# Tuning a helical minibinder against TsaE

The target is the tRNA threonylcarbamoyladenosine biosynthesis protein TsaE from Acidaminobacter, or possibly one domain of it.

Target sequence: MNLIINSVEAMQRFGHFLAGWLESGAVVALTGDLGAGKTTLSQSIAAGLGVKEDVTSPTFALMNVYSTTSGMEVYHFDVYRILDPSEMEDIGFDDFVYGKGVSLIEWAGMIEPMVPETALWIEIGYGFEAEERYLRLSSPSIETRAKIKVLIEAFKEEVACS

Starting minibinder, 70 residues: RIFGLSKEEFLELRKESQRFFQREAARLERLYEESGGSPEILEELEANLRDWRRFSIAMIRIYRLFVRQQ

A model of the two together, with the target as the first chain:
């Protein structure tokens, strides 16, 4: 399922909208080249979930934890600098992604076999215009794919009415 | 509590440590550029980044204990 984002502001709007669809235990896997917008989208999703503090990619720290206004936690991973997927086992990655918080994983393609099959995958690609981005939303899960379809239709309706 | 710390206290300690490593990395990057690429400063920067990563992994491993209690 594809979506066109025409500006940074539109990316932020989508991130806030998507946050409203994420339940306890949700996993969002982000891929795309450096500078494509993974961190911008992560920040917008976290803000929409109720994170009030500044959100930054944990490129060297591997993971940050944020509290939300509801008391739910957000686990923000950046796996760009891992040397081997076994490093994720060492930190107990499964405890986070199969837990009750929401996980946002930048560079998730590097650890694809470890990502829950229910995860929402978002690939961010460049479009023709400088600020244009294409989002490819997918999942190995039939249930998640069905939710993606409904989510995209709802987002397009919201944008059309504004 | 784990090691005498609440979850909230642990998260704050983790944020303080991350701010420390980040400031040190930024300082060493500036010195590296000003020195014209000093190998000694580069070694210090690399050591800081390795320590940051090692400390972060240890803190994540401890934090998962709070997550398991949920």
């Amino acid at each position: 399922m594809n979506l066109i984002i025409n500006s940074v502001e539109a990316m932020q709007r989508f991130g806030h909208f998507l946050a409203g669809w994420l339940e306890s235990g949700a996993v969002v896997a982000l891929t795309g080249d450096l500078g494509a917008g993974k961190t911008t989208l992560s920040q917008s999703i976290a803000a929409g979930l109720g994170v009030k503090e500044d959100v930054t990619s944990p490129t060297f720290a591997l993971m940050n934890v944020y509290s939300t206004t509801s008391g739910m936690e957000v686990y923000h991973f950046d796996v760009y600098r891992i040397l081997d997927p076994s490093e994720m086992e060492d930190i107990g990655f499964d405890d986070f992604v199969y837990g009750k918080g929401v996980s946002l994983i930048e560079w998730a393609g590097m650890i694809e076999p470890m990502v829950p099959e229910t995860a929402l995958w978002i690939e961010i690609g460049y479009g023709f215009e400088a600020e244009e981005r294409y989002l490819r939303l997918s999942s190995p899960s039939i249930e998640t794919r069905a939710k993606i379809k409904v989510l995209i239709e709802a987002f397009k309706e919201e944008v059309a009415c504004s | 509590r784990i090691f005498g710390l609440s979850k909230e206290e642990f998260l704050e300690l983790r944020k303080e440590s991350q701010r420390f490593f980040q400031r040190e990395a930024a300082r060493l990057e500036r010195l590296y550029e000003e020195s014209g690429g000093s190998p000694e400063i580069l070694e210090e920067l690399e050591a800081n980044l390795r320590d940051w990563r090692r400390f972060s992994i240890a803190m994540i491993r401890i934090y998962r204990l709070f997550v398991r209690q949920q």

The site spans the target's strand residues Met63, Val65, Glu73 and Tyr75, a loop carrying Phe60 and Ala61, and a largely helical stretch from Glu87 to Phe96. The binder meets it with two helices.

All structures and binding effects here are computed, and none is measured. Each variant makes swaps in the parent, the best binder so far, and is compared with it.

## 1. What does Y63G/R64K do?

On helix 2, the binder's Tyr63 lies against the target's Val65 and Phe96 and hydrogen-bonds to its Glu73. Binder Arg64 covers target Gly92, Asp95 and Phe96, forming a salt bridge with the aspartate.

Prediction: The variant ranks far worse, and no reliable complex emerges. Glycine removes a ring and tends to destabilize helices, so it is the likelier culprit.

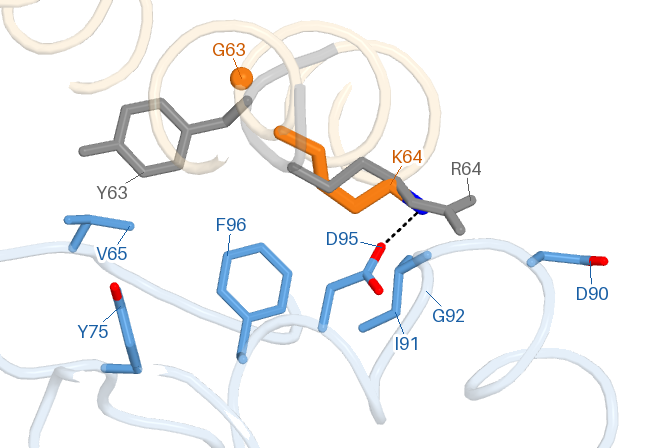
R64K and Y63G near target Val65, Asp95 and Phe96, with old side chains gray, new ones orange and target residues blue. Each close-up shows one of several predicted models, with close polar atoms joined by dashes; the discussion ignores those that don't recur across predictions.

## 2. How does L11V/R14E/R53Q fare?

In helix 1, Leu11 rests on the target's Val65, while Arg14 hydrogen-bonds to its Asn64 and Met63 backbone. In helix 2, Arg53 pairs with target Glu87.

Prediction: These swaps diminish binding. Val11 hardly reaches its partner, Glu14 finds none, and Gln53 trades the salt bridge for a hydrogen bond. Any of these losses could contribute.

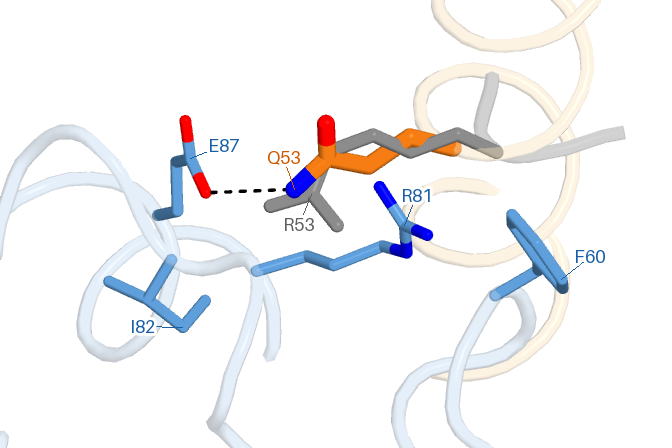
R53Q near target Phe60, Arg81 and Glu87.

## 3. What about K15R/I60L/R68E?

Binder Lys15 and Arg68 form salt bridges with target Glu53 and Asp95, respectively. Binder Ile60 nestles among target Leu62, Met63, Ile91 and Phe96.

Prediction: The combination is harmful. Its placement is too uncertain to read contacts from, though Glu68 would plausibly repel the target's Asp95.

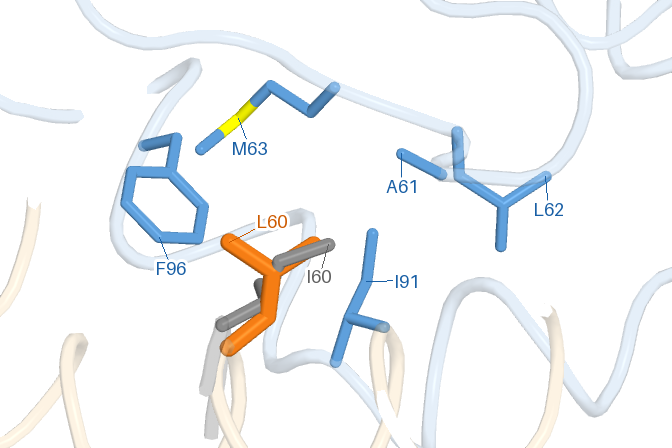
I60L among target Leu62, Met63, Ile91 and Phe96.

## 4. Where does W52V/I60L rank?

The binder's Trp52 leans on the target's Phe60, and Ile60 fills the hydrophobic patch just described.

Prediction: It ranks worse. Val52 still touches target Phe60, but Leu60 loses target Leu62 and Phe96. Leucine branches farther from the backbone and may fit less snugly, although shrinking the tryptophan could also cost.

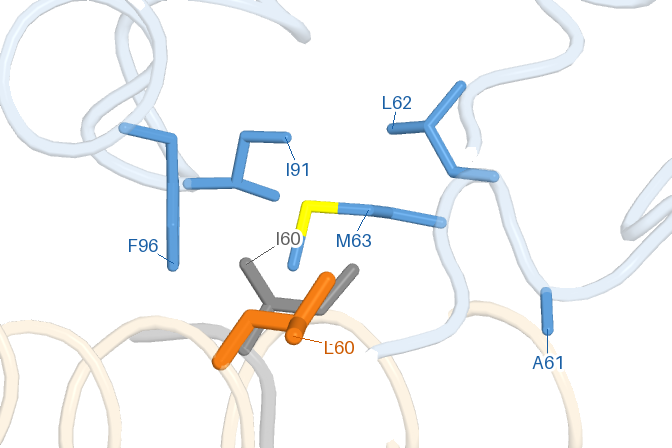
I60L beside target Ala61, Met63 and Phe96.

## 5. What follows from Q18Y/Q70Y?

Gln18 on helix 1 hydrogen-bonds to the target's Asn64, and Gln70 at the binder's tail does the same with target Glu73.

Prediction: The pair is inferior by the score. Tyr18 hydrogen-bonds to target Thr56 and the Ser57 backbone and touches Ala61, while Tyr70 just grazes target Lys100. The new contacts apparently do not repay the lost ones.

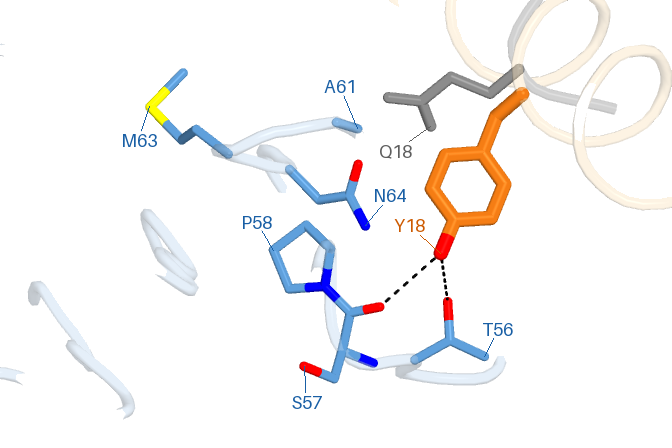
Q18Y near target Thr56, Ser57, Ala61 and Asn64.

## 6. How does Y63R/R64L compare?

Binder Tyr63 and Arg64 both touch the target's Phe96, with polar links to its Glu73 and Asp95, respectively.

Prediction: The swaps are highly damaging, leaving no trustworthy docking. Arginine could in principle pair with target Glu73, but probably cannot replace a flat ring's packing.

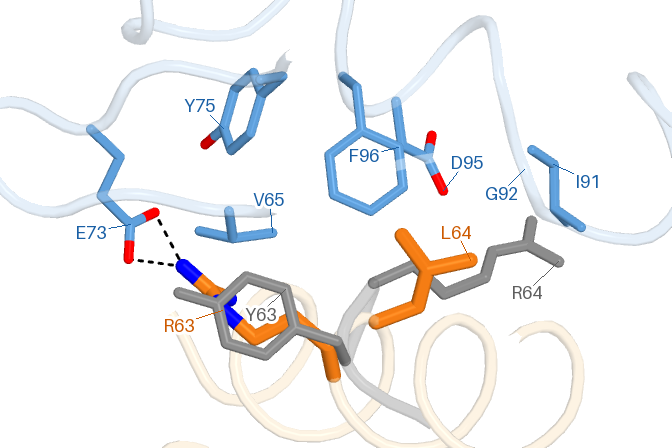
R64L and Y63R near target Glu73, Asp95 and Phe96.

## 7. What happens with L11Y/K15Y/Y63R?

The binder's Leu11 and Tyr63 share the target's Val65, and Lys15 pairs with target Glu53.

Prediction: Binding is sharply diminished, and the binder's position is unresolved. Arg64 is intact here, so suspicion shifts toward losing Tyr63, though two bulky additions cloud the picture.

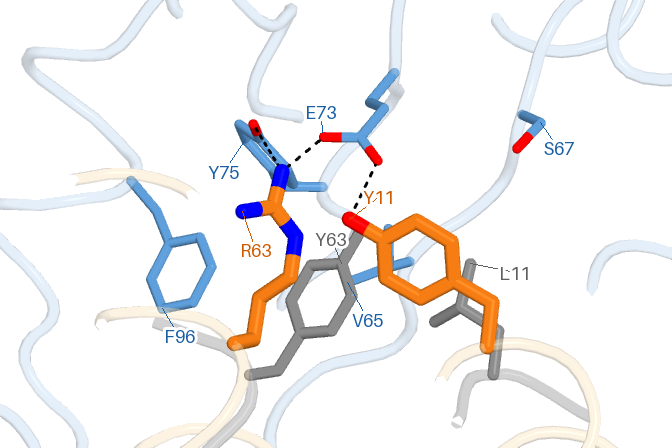
Y63R and L11Y around target Val65, Glu73 and Phe96.

## 8. What is the effect of K15M/Y63R?

Lys15 supplies the binder's salt bridge to target Glu53, while Tyr63 spans target Val65, Glu73 and Phe96.

Prediction: This variant is far inferior by the score, again without a dependable complex. Methionine cannot form a salt bridge, which may compound the missing ring.

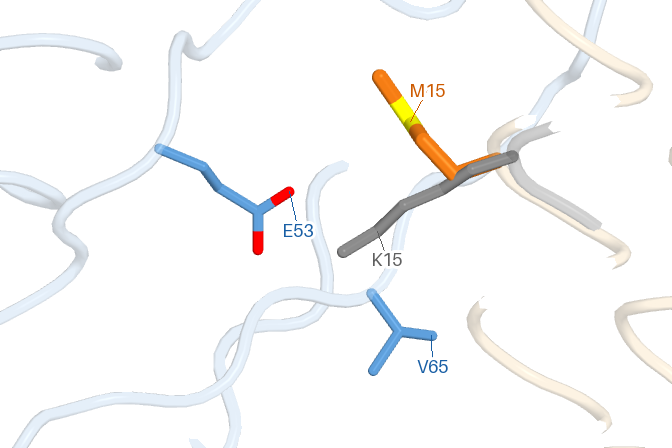
K15M near target Glu53 and Val65, with the variant laid onto the earlier design's pose.

## 9. And K15R/Y63R?

The same binder residues change, this time keeping a positive charge where Lys15 meets target Glu53.

Prediction: It ranks far worse, with no credible arrangement. Large drops accompany Y63R whatever its companion swaps, which suggests that the tyrosine matters most.

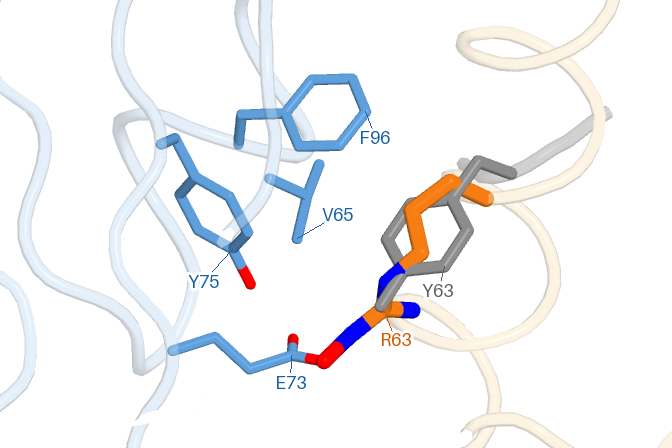
Y63R near target Val65, Glu73, Tyr75 and Phe96.

## 10. What does Q18N/L49H bring?

Binder Gln18 hydrogen-bonds to target Asn64. Leu49, on helix 2, sits against the target's Phe60.

Prediction: The pair is advantageous and becomes the parent. Asn18 only brushes target Ala61 and Asn64, His49 keeps the Phe60 contact, and binder Arg53 gains target Leu83. Histidine may offer a useful ring-to-ring fit, but neither swap is tested alone.

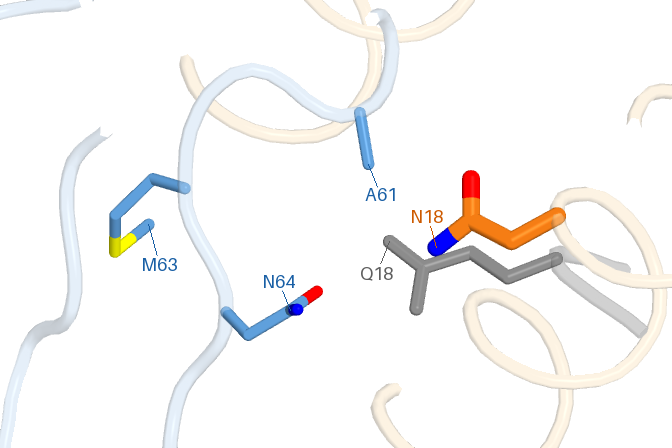
Q18N beside target Ala61, Met63 and Asn64.

## 11. How does R61F/R64Q perform?

Binder Arg61 lies along target Asp90 and Ile91, and Arg64 forms its salt bridge with target Asp95.

Prediction: The change is harmful. Phe61 scarcely meets those partners, while Gln64 keeps the packing without the salt bridge. Removing two positive charges beside an acidic stretch may be the cost.

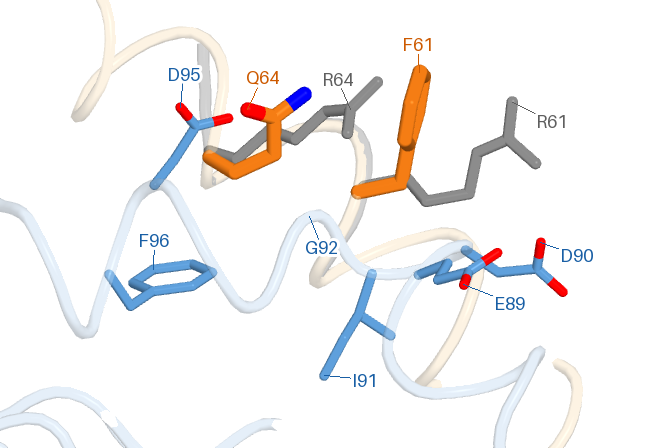
R64Q and R61F near target Asp90, Ile91 and Asp95.

## 12. Where does N18Y/Q70E land?

The binder's Asn18 lightly touches target Ala61 and Asn64, and Gln70 hydrogen-bonds to target Glu73.

Prediction: It ranks far worse. Tyr18 reaches target Thr56 again. Glu70 makes a backbone hydrogen bond to target Lys100 but brings negative charge close to Glu73, so repulsion is a plausible contributor.

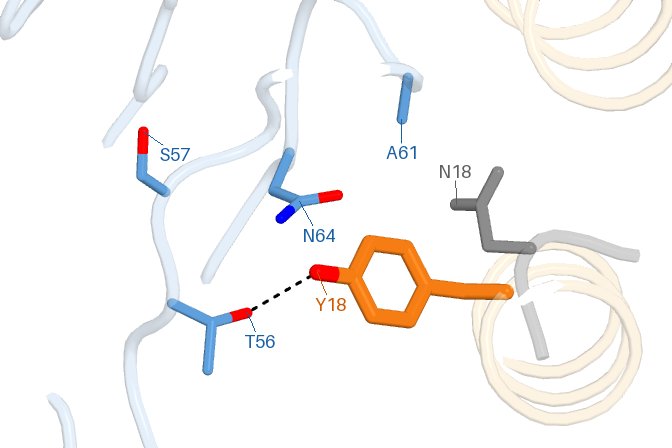
N18Y near target Thr56, Ala61 and Asn64.

## 13. What comes of L11M/I60L/V67Y?

Binder Leu11 contacts target Val65, Ile60 contacts target Met63, Ile91 and Phe96, and Val67 contacts target Tyr75 and Phe96.

Prediction: The trio diminishes binding. Met11 holds its contact, but Leu60 loses target Phe96, Tyr67 has no stable partner, and binder Arg68 loses its salt bridge. Poorer packing around that phenylalanine is a likely cause.

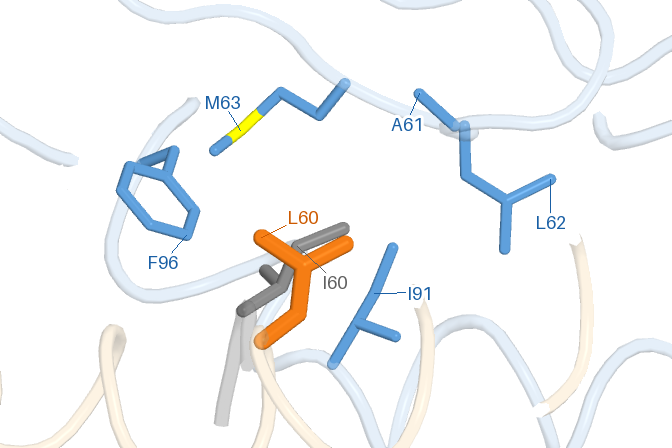
I60L near target Met63, Ile91 and Phe96.

## 14. What does F10S/M59H do?

Neither Phe10 in the binder's first helix nor Met59 in its second touches the target consistently.

Prediction: The variant is superior by the score and is carried forward. Both new residues stay off the interface, and a few contacts elsewhere disappear, so contacts do not explain the gain.

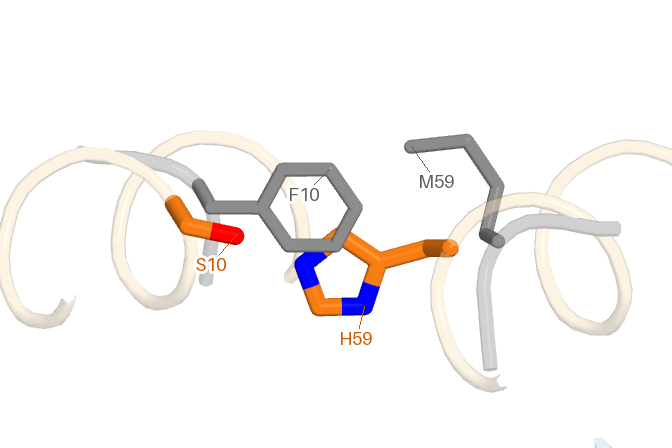
F10S and M59H, with no target residue close enough to draw.

## 15. How does I60T/V67S fare?

Binder Ile60 sits among target Leu62, Met63, Ile91 and Phe96, with Val67 against target Tyr75 and Phe96.

Prediction: These swaps are very damaging. Thr60 retains only Ile91 and Phe96, and Ser67 loses steady contact. Small polar groups probably leave this greasy surface poorly covered.

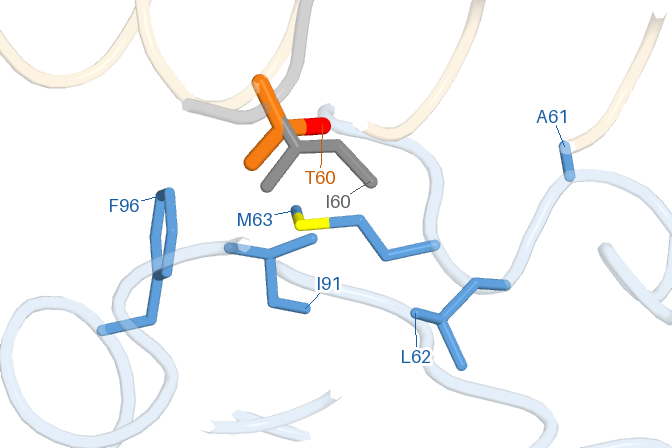
I60T among target Leu62, Met63, Ile91 and Phe96.

## 16. What about S56I/I60S/R68K?

The binder's Ser56 touches target Ala61, Ile60 occupies the hydrophobic patch, and Arg68 pairs with target Asp95.

Prediction: The result is far inferior by the score. Ile56 keeps its contact, but Ser60 reaches only target Ile91, and Lys68 makes no salt bridge. An underfilled patch is again a reasonable explanation.

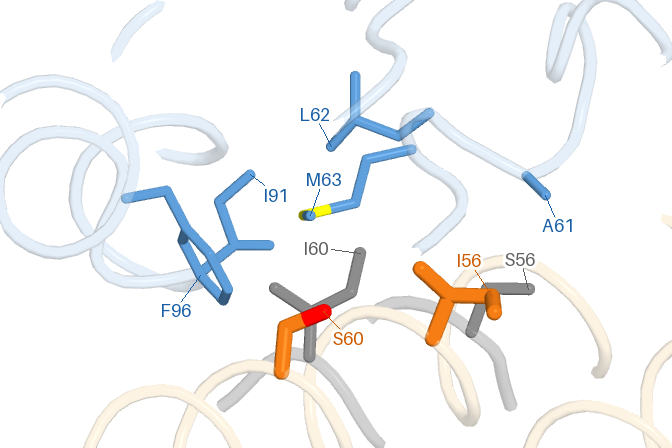
I60S and S56I near target Ala61, Met63 and Ile91.

## 17. How does Q22M/Y63N compare?

Binder Gln22 has no lasting target partner. Tyr63 now lies against target Val65 and Glu73, hydrogen-bonding to the latter.

Prediction: Binding is greatly diminished, and no convincing complex forms. Since position 22 is off the interface, the missing tyrosine is the stronger suspect.

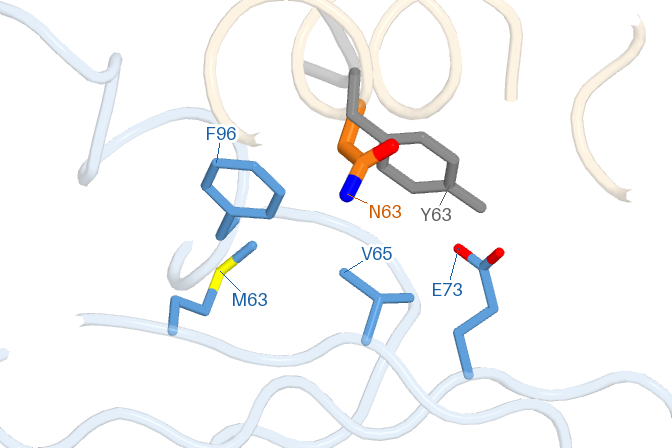
Y63N near target Val65, Glu73 and Phe96.

## 18. What happens with I57Y/R64E?

Binder Ile57 rests on target Ile91, while Arg64 covers target Gly92 and Phe96 and pairs with Asp95.

Prediction: The pair ranks far worse. Tyr57 adds contact with target Leu62 and a hydrogen bond to Glu87, but Glu64 puts a like charge beside target Asp95. Repulsion may outweigh the additions.

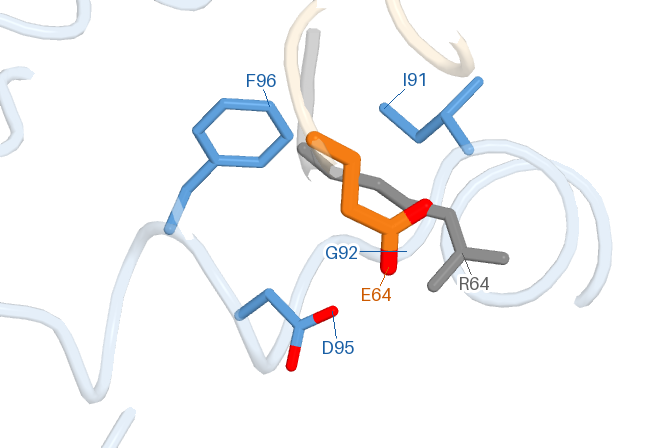
R64E near target Gly92, Asp95 and Phe96.

## 19. What follows from R14F/E16A/R64A?

Binder Arg14 hydrogen-bonds to the backbone of target Ala61 and Met63, Glu16 has no steady partner, and Arg64 pairs with target Asp95.

Prediction: The combination boosts binding and is kept. Phe14 settles on target Met63, and Ala64 still touches target Asp95 and Phe96. Binder Lys15 and Ser56 gain hydrogen bonds to the target's backbone, and Tyr63 regains target Phe96. Added hydrophobic packing and helix-friendly alanines may help, though no swap can be credited alone.

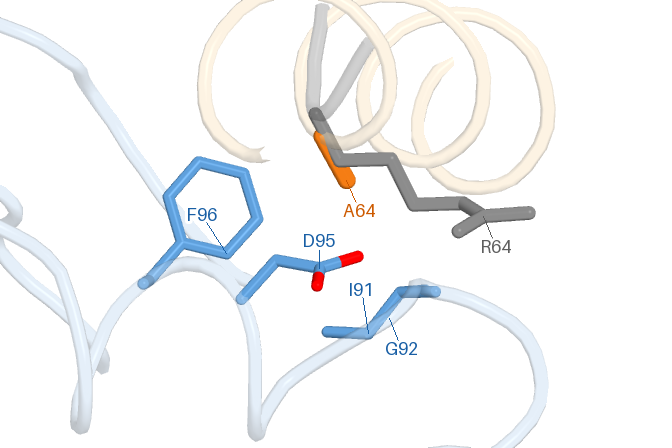
R64A beside target Asp95 and Phe96.

## What this target wants

The best design is variant 19, carrying F10S/R14F/E16A/Q18N/L49H/M59H/R64A. It ranks far better than the start, with a confidently modelled interface.

Final sequence: RIFGLSKEESLELFKASNRFFQREAARLERLYEESGGSPEILEELEANHRDWRRFSIAHIRIYALFVRQQ

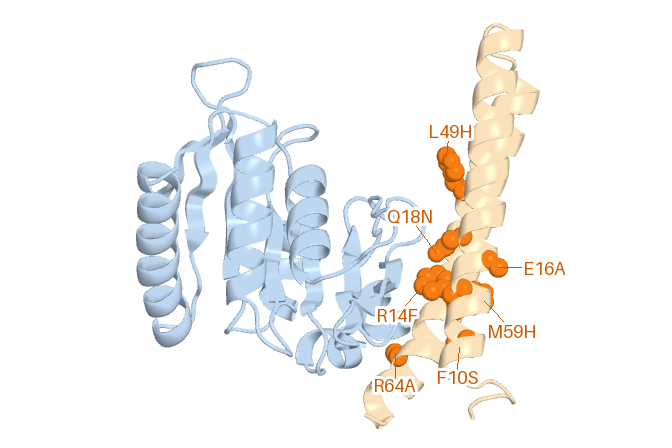
The final complex, with the target pale blue, the binder pale orange and side chains that differ from the start as orange spheres.

The predictions favor a hydrophobic center on helix 2. That means binder Ile60 against target Met63, Ile91 and Phe96, a compact Val67 against target Tyr75 and Phe96, and Tyr63 combining ring packing with a hydrogen bond to target Glu73. Every variant replacing one of these ranks worse, although always alongside other swaps. Binder Leu11 and Phe14 extend the packing over target Val65 and Met63, while His49 and Trp52 meet target Phe60.

Around that center, the predictions favor positive charges: binder Lys7, Lys15, Arg53 and Arg68 pair with target Glu73, Glu53, Glu87 and Asp95, respectively. The salt bridge from binder position 64 appears dispensable, since alanine serves there in the best design, which also has a small polar residue at 18.

They disfavor variants with glutamate at binder positions 64, 68 or 70, small polar residues at 60 or 67, tyrosine at 18, or the loss of Tyr63.